# Side-chain preferences of a minibinder against a DUF2922 domain-containing protein

A surface that mixes nonpolar side chains with charged groups and exposed backbone poses a chemical problem: a binder must displace water while compensating any polar groups it buries. The DUF2922 domain-containing protein from Eubacterium presented such a site, assembled from strands, a helix and loops, to a helical minibinder of 73 residues. All structures and binding effects described here came from computation rather than experiment.

Target sequence: MPTTSKDLTITFQRADGKDHKITIPDYKEGITDAEIKAGAQSIVDQGAFEPEGFALAKVVAAVRVDTTKTDVAIEETA

Starting binder sequence: HRLRKSQRRFAREIARTSQKLKRIFKLSKKARKKAQKQQAQELRETLAKLYSKEDAALIVDEVVEEEKRNSYQ

In silico complex, binder last:
């Protein structure tokens, strides 16, 4: 049975100019680009995340990282 | 109520990196209860854009519990 993981990696620019990435594990099924943009912007607006004491200033990028692992059956021909 | 292992790790990361939550847990007991309720609601609304409402609530509950474990023990 194949296994699948769905992560969303969002890159932000910190108030000091450096990048900060947040990985959102197991994002909801059927999420749209619009929902991703809204969620990422809400993270900036909410202000809860201050890595190293710096606020997040803006969203730079977001990427879905979907991984499917499927076993290869290896049978010996007799 | 089922919290996934990945979601628990994410909740711990939120609790570790959120300076706003850390400041709330430094308040007096009275002020903390009120501020925590409001902050939890705001975070829940943010995560509900990326998760189902149920998953968002579970993650936020774990964030709050992780901050409690760290703040007065």
């Amino acid at each position: 049975m194949p296994t699948t993981s769905k992560d969303l990696t969002i890159t932000f620019q910190r108030a000091d100019g450096k990048d900060h990435k947040i990985t959102i594990p197991d994002y909801k099924e059927g999420i749209t680009d619009a929902e991703i943009k809204a969620g990422a912007q809400s993270i900036v607006d909410q202000g809860a995340f201050e890595p190293e004491g710096f606020a997040l200033a803006k969203v730079v990028a977001a990427v879905r990282v979907d991984t499917t692992k499927t076993d290869v059956a290896i049978e010996e021909t007799a | 109520h089922r919290l996934r292992k990945s979601q628990r790790r994410f909740a711990r990361e939120i609790a570790r990196t959120s300076q706003k939550l850390k400041r709330i847990f430094k308040l007096s007991k009275k002020a903390r209860k009120k501020a925590q309720k409001q902050q939890a609601q705001e975070l829940r609304e943010t995560l509900a854009k990326l998760y189902s409402k149920e998953d968002a609530a579970l993650i936020v509950d774990e964030v709050v519990e992780e901050e409690k474990r760290n703040s007065y023990q």

Each round placed one mutation in the current lead, initially the starting binder, and compared the variant with it. Only mutations predicted to improve binding were carried forward.

## The contact with target Phe49

Round 1 changed isoleucine 14 to leucine in the binder's first helix, where the isoleucine lay against target Phe49. With this mutation, the predicted association seemed to hold. Leu14 met the same ring, while binder Ser18 gained contact with it and binder Gln19 formed a backbone hydrogen bond with target Ala48. Either aliphatic isomer apparently suited this aromatic neighbor.

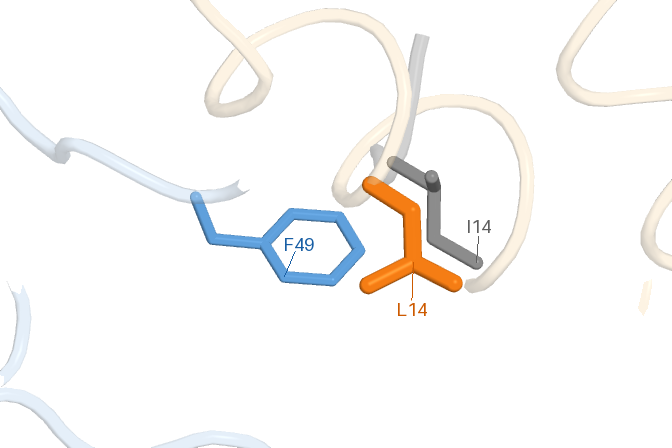
Isoleucine 14 to leucine beside target Phe49, with the old side chain in gray, the new one in orange and the target residue in blue. Throughout, dashed lines are the polar contacts of just the one model drawn; the description keeps to bonds found in a majority of the models.

Round 2 mutated isoleucine 14 to serine at the same contact with target Phe49. Under this change, the interface was expected to become weaker. No reliable binding arrangement emerged, so contacts could not be assigned, but a small hydroxyl side chain was plausibly a poor substitute for hydrocarbon against the ring.

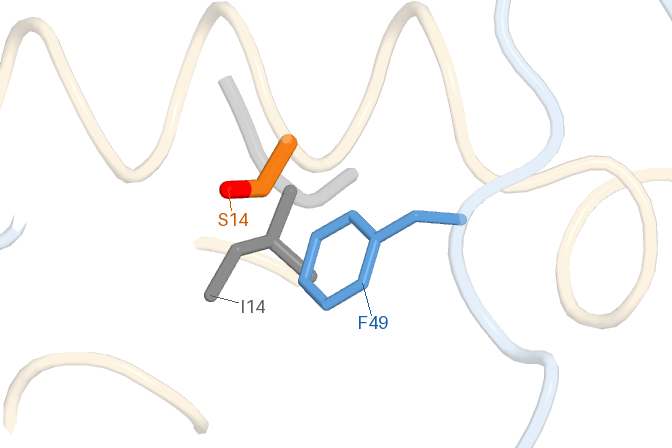
Isoleucine 14 to serine, shown with target Phe49.

## The strand and loop around target Asp26

Round 3 changed tyrosine 51 to isoleucine in a binder loop. The tyrosine had rested on target Ile24, Pro25, Asp26 and Tyr27 and hydrogen-bonded to the Pro25 backbone. The complex was predicted to form more readily, and this variant became the current lead.

Ile51 only grazed that stretch, and the surrounding contacts shifted. Binder Gln7 replaced binder Ser6 in hydrogen bonding to target Asp26, and binder Thr17 reached target Pro51 and the Glu50 backbone, although binder Thr46 lost its hydrogen bond to target Ser42. Removing the bulky ring may have let the binder settle better overall.

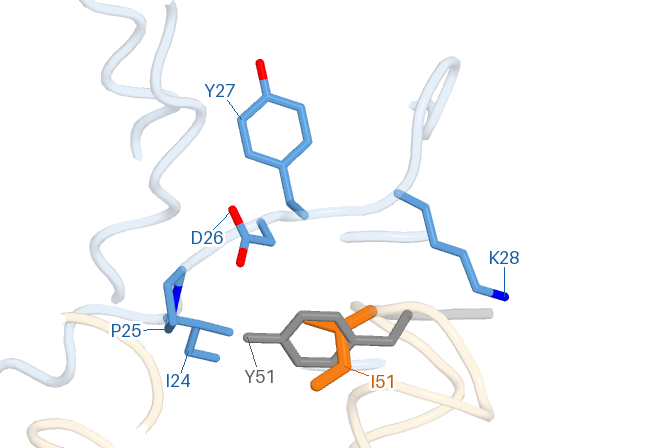
Tyrosine 51 to isoleucine beside target Ile24 through Lys28.

Round 4 mutated arginine 4 to asparagine near the binder's amino terminus, where the arginine formed a salt bridge with target Asp26. The computed effect on binding was neutral. Asn4 hydrogen-bonded to the same aspartate, suggesting that the positive charge was dispensable.

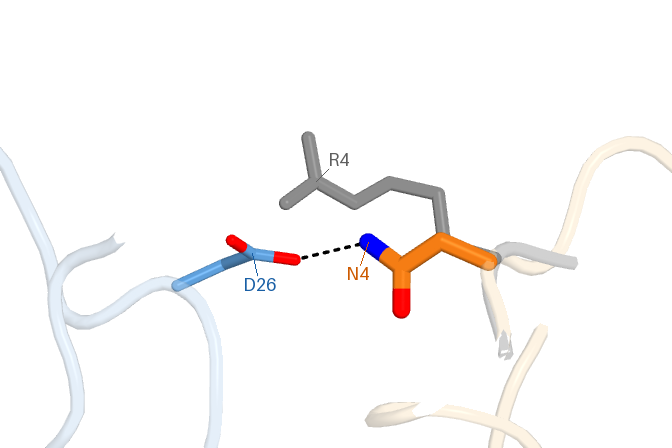
Arginine 4 to asparagine, shown with target Asp26.

## The target helix and its flanking loops

Round 5 changed leucine 43 to tyrosine in the binder's third helix, where the leucine only brushed target Gln46 and Ala48. The modelled association seemed unchanged. Tyr43 lay more fully against both residues, but the added contact brought no evident benefit.

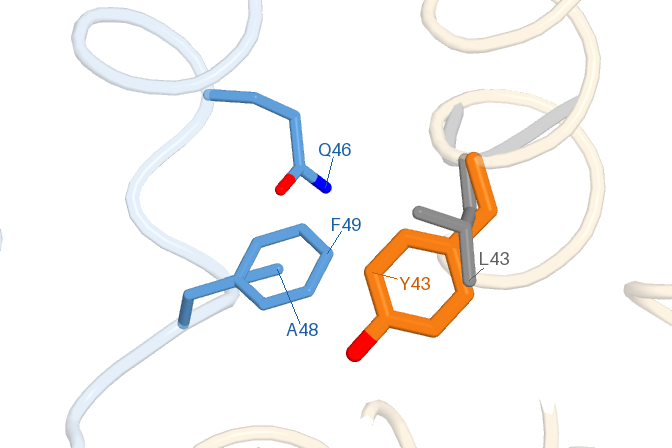
Leucine 43 to tyrosine near target Gln46, Ala48 and Phe49.

Round 6 mutated leucine 50 to isoleucine farther along that binder helix. The leucine touched target Leu8 and Gly39 and shared a backbone hydrogen bond with target Lys28. The interface was predicted to become neither stronger nor weaker. Ile50 kept these interactions and added target Ile24 and Tyr27, while binder Ser6 lost contact with target Pro25, possibly offsetting the gain.

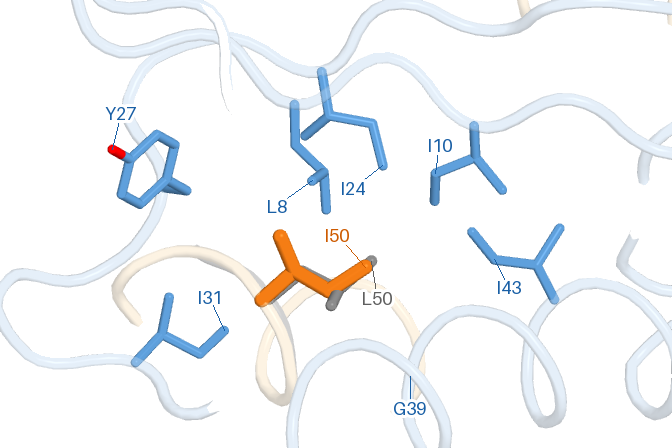
Leucine 50 to isoleucine among target residues including Leu8, Ile24, Tyr27 and Gly39.

Round 7 changed arginine 23 to lysine in the binder's second helix, where the arginine made only glancing contact with target Glu50. The complex was expected to form as readily as before. Lys23 found no persistent partner, consistent with a peripheral position that contributed little.

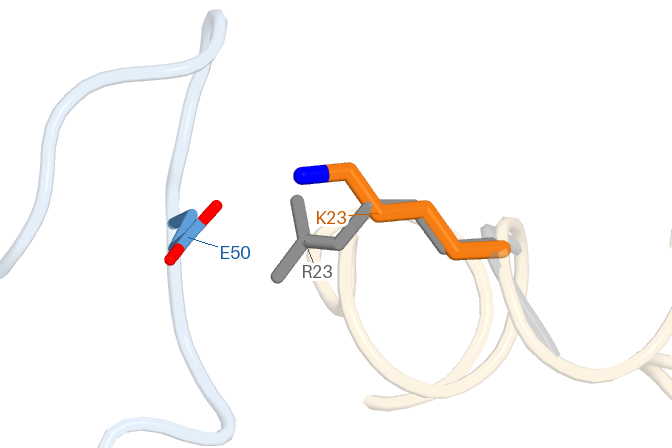
Arginine 23 to lysine, shown with target Glu50.

Round 8 mutated threonine 46 to asparagine in the binder's third helix, where the threonine sat against target Ser42 and Ile43. The predicted effect on binding was unfavorable. Asn46 kept target Ser42 and hydrogen-bonded to target Gln46, but lost target Ile43. Threonine's methyl group probably suited that nonpolar neighbor better than an amide did, and the new hydrogen bond did not appear to compensate.

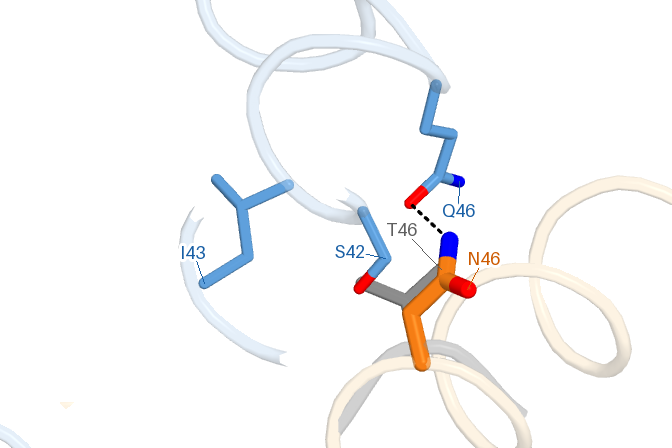
Threonine 46 to asparagine beside target Ser42, Ile43 and Gln46.

## The nonpolar surfaces at target Ile24 and Ala48

Round 9 changed phenylalanine 10 to leucine in the binder's first helix, where the ring covered target Ile22, Ile24 and Pro25. With leucine, the computed association appeared to hold. Leu10 retained the latter two contacts, and among other shifts binder Glu13 gained a hydrogen bond to target His20. An aromatic ring was apparently not required.

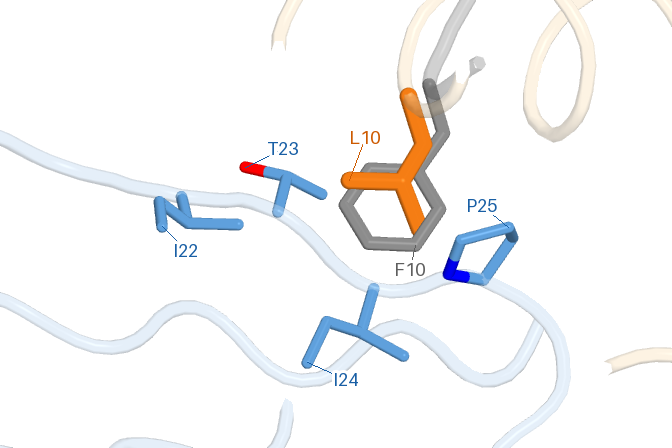
Phenylalanine 10 to leucine beside target Ile22 through Pro25.

Round 10 mutated serine 18 to leucine in the loop after the binder's first helix, where the serine hydrogen-bonded to the backbone of target Ala48. The interface was predicted to become stronger, and the variant became the current lead. Leu18 rested against target Ala48 and binder Leu43 gained contact with target Phe49, while binder Lys20 lost a hydrogen bond to the target Gln46 backbone. Burying nonpolar surface probably outweighed hydrogen bonds that water could also supply.

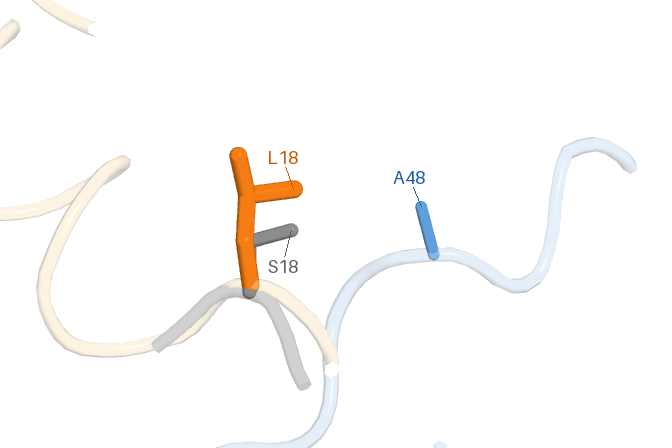
Serine 18 to leucine, shown with target Ala48.

Round 11 changed leucine 18 to alanine, shortening the binder side chain that lay on target Ala48. The complex was expected to form less readily. Ala18 scarcely reached target Ala48 and Phe49, although binder Lys20 gained contacts nearby. Together with the serine result, this suggested that the position needed nonpolar bulk beyond a single methyl group.

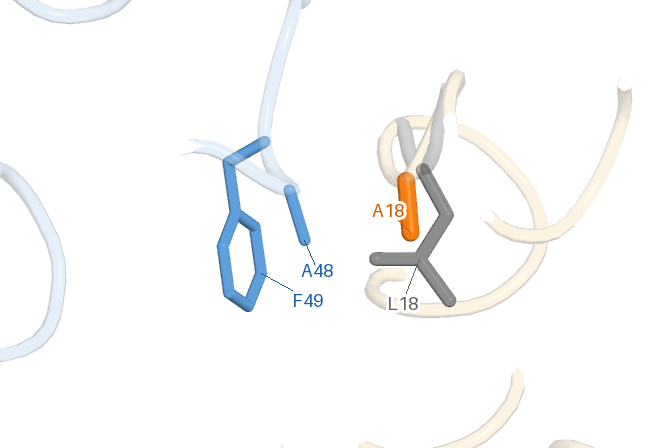
Leucine 18 to alanine near target Ala48 and Phe49.

Round 12 mutated phenylalanine 10 to tryptophan, replacing a binder ring that by then spanned target Ile22, Thr23, Ile24 and Pro25. The computed verdict on binding was unfavorable. Trp10 touched only the last two. Because leucine had been tolerated with those same contacts, in an earlier lead, an awkward fit of the larger indole was a likelier cause than lost contact alone.

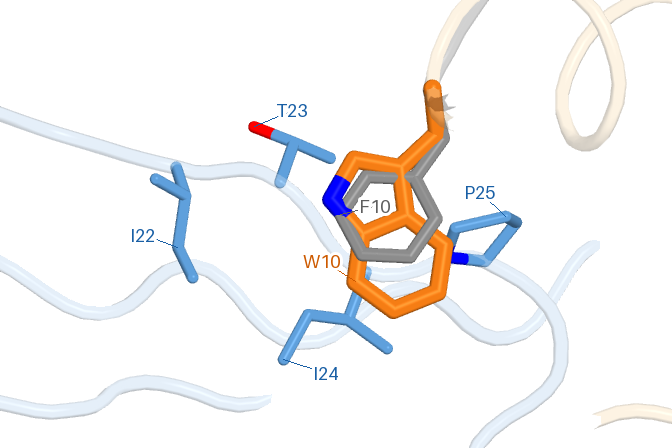
Phenylalanine 10 to tryptophan beside target Ile22 through Pro25.

## The target loops bearing Asp26 and Ala48

Round 13 changed isoleucine 51 to tyrosine, restoring the binder's starting residue where isoleucine skimmed target Ile24 through Lys28. The predicted association deteriorated sharply. Tyr51 recovered its close contacts and its hydrogen bond to the target Pro25 backbone. However, binder Gln7 lost its hold on target Pro25 and Asp26, and the backbone of binder Ala48 lost a hydrogen bond to target Lys28. As in round 3, the ring seemed to make local contacts at the expense of the wider fit.

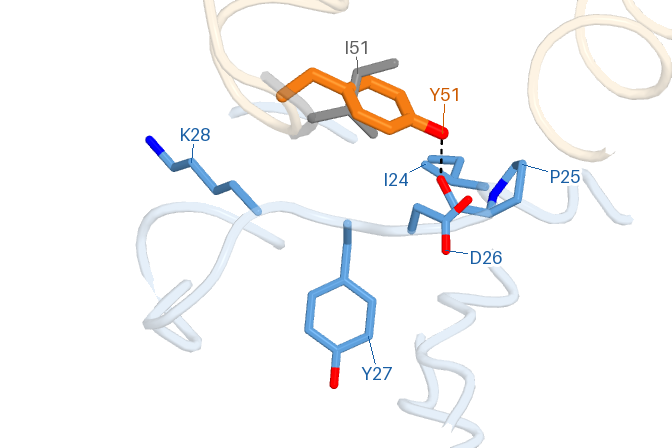
Isoleucine 51 to tyrosine beside target Ile24 through Lys28.

Round 14 mutated glutamine 39 to phenylalanine in the binder's third helix, where the glutamine contacted target Ala48. Under this mutation, the modelled interface became far stronger, and the variant became the current lead. Phe39 touched the same alanine, so its contact partners did not explain the size of the effect. A broad nonpolar ring may have covered the alanine without the cost of stripping water from an amide.

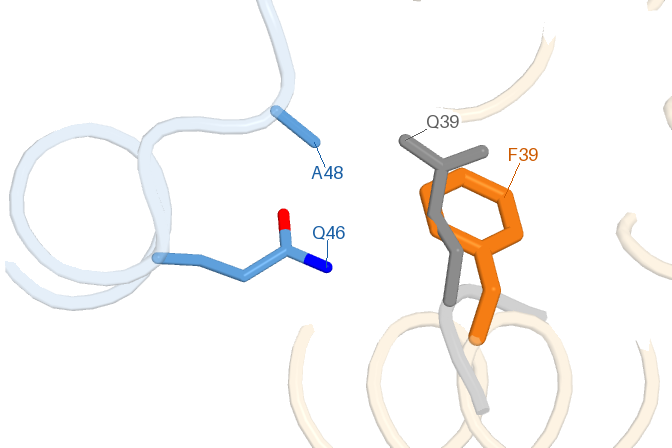
Glutamine 39 to phenylalanine near target Gln46 and Ala48.

Round 15 changed arginine 4 to leucine at the binder's salt bridge with target Asp26. The complex was predicted to form about as readily. Leu4 hardly reached the aspartate, and binder Gln7 also lost its hydrogen bond to it. These polar interactions apparently added little, perhaps because water competed for them.

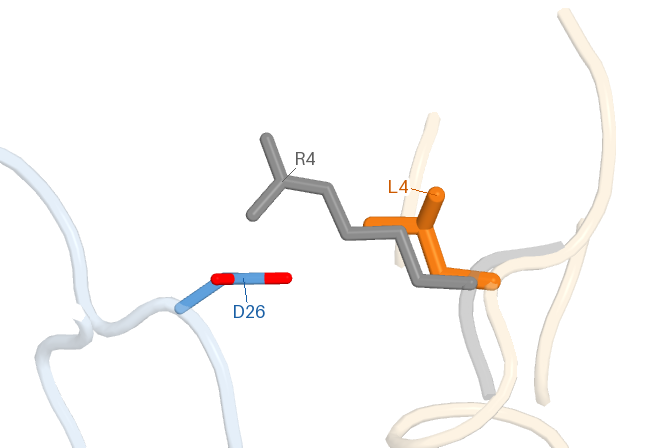
Arginine 4 to leucine, shown with target Asp26.

Round 16 mutated phenylalanine 39 to alanine, removing the binder ring that lay against target Ala48. The predicted effect on binding was strongly unfavorable. Ala39 made no lasting contact with the target. Taken with glutamine, this implied that the position needed both reach and nonpolar character.

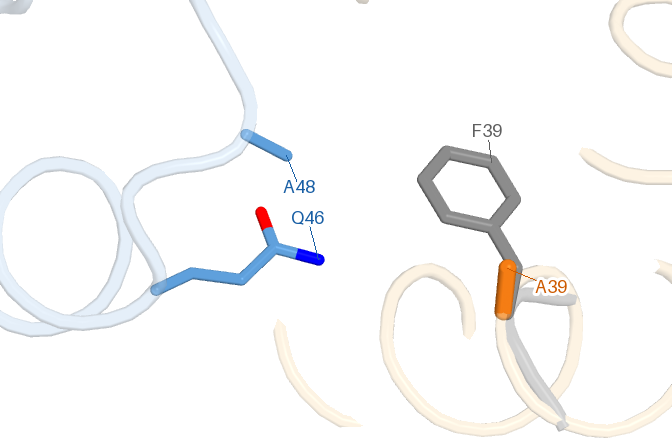
Phenylalanine 39 to alanine near target Gln46 and Ala48.

## The interface as a whole

The best design was the lead from round 14, which combined tyrosine 51 to isoleucine, serine 18 to leucine and glutamine 39 to phenylalanine. It was predicted to bind far better than the starting binder, and its interface was modelled with confidence.

Final binder sequence: HRLRKSQRRFAREIARTLQKLKRIFKLSKKARKKAQKQFAQELRETLAKLISKEDAALIVDEVVEEEKRNSYQ

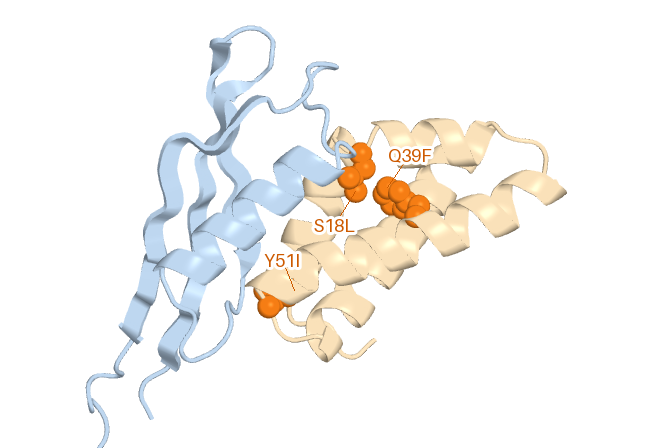
The whole final complex, with the target in pale blue, the binder in pale orange and the side chains that differ from the start as orange spheres.

The predictions favored substantial nonpolar side chains around target Ala48 and Phe49: phenylalanine at binder position 39, leucine at 18, and isoleucine or leucine at 14. Binder position 10 accepted phenylalanine or leucine over target Ile24 and Pro25. Against the target helix, binder position 46 did better with threonine than asparagine, and position 50 accepted leucine or isoleucine. At binder position 51, a lightly touching isoleucine was preferred to a closely engaged tyrosine, whereas the mutations tried at 4, 23 and 43 made little difference.

The predictions argued against small side chains at binder positions 14, 18 and 39, amides at 39 and 46, tryptophan at 10 and tyrosine at 51. Overall, they favored nonpolar groups sized to the available surface over additional hydrogen bonds or contact for its own sake.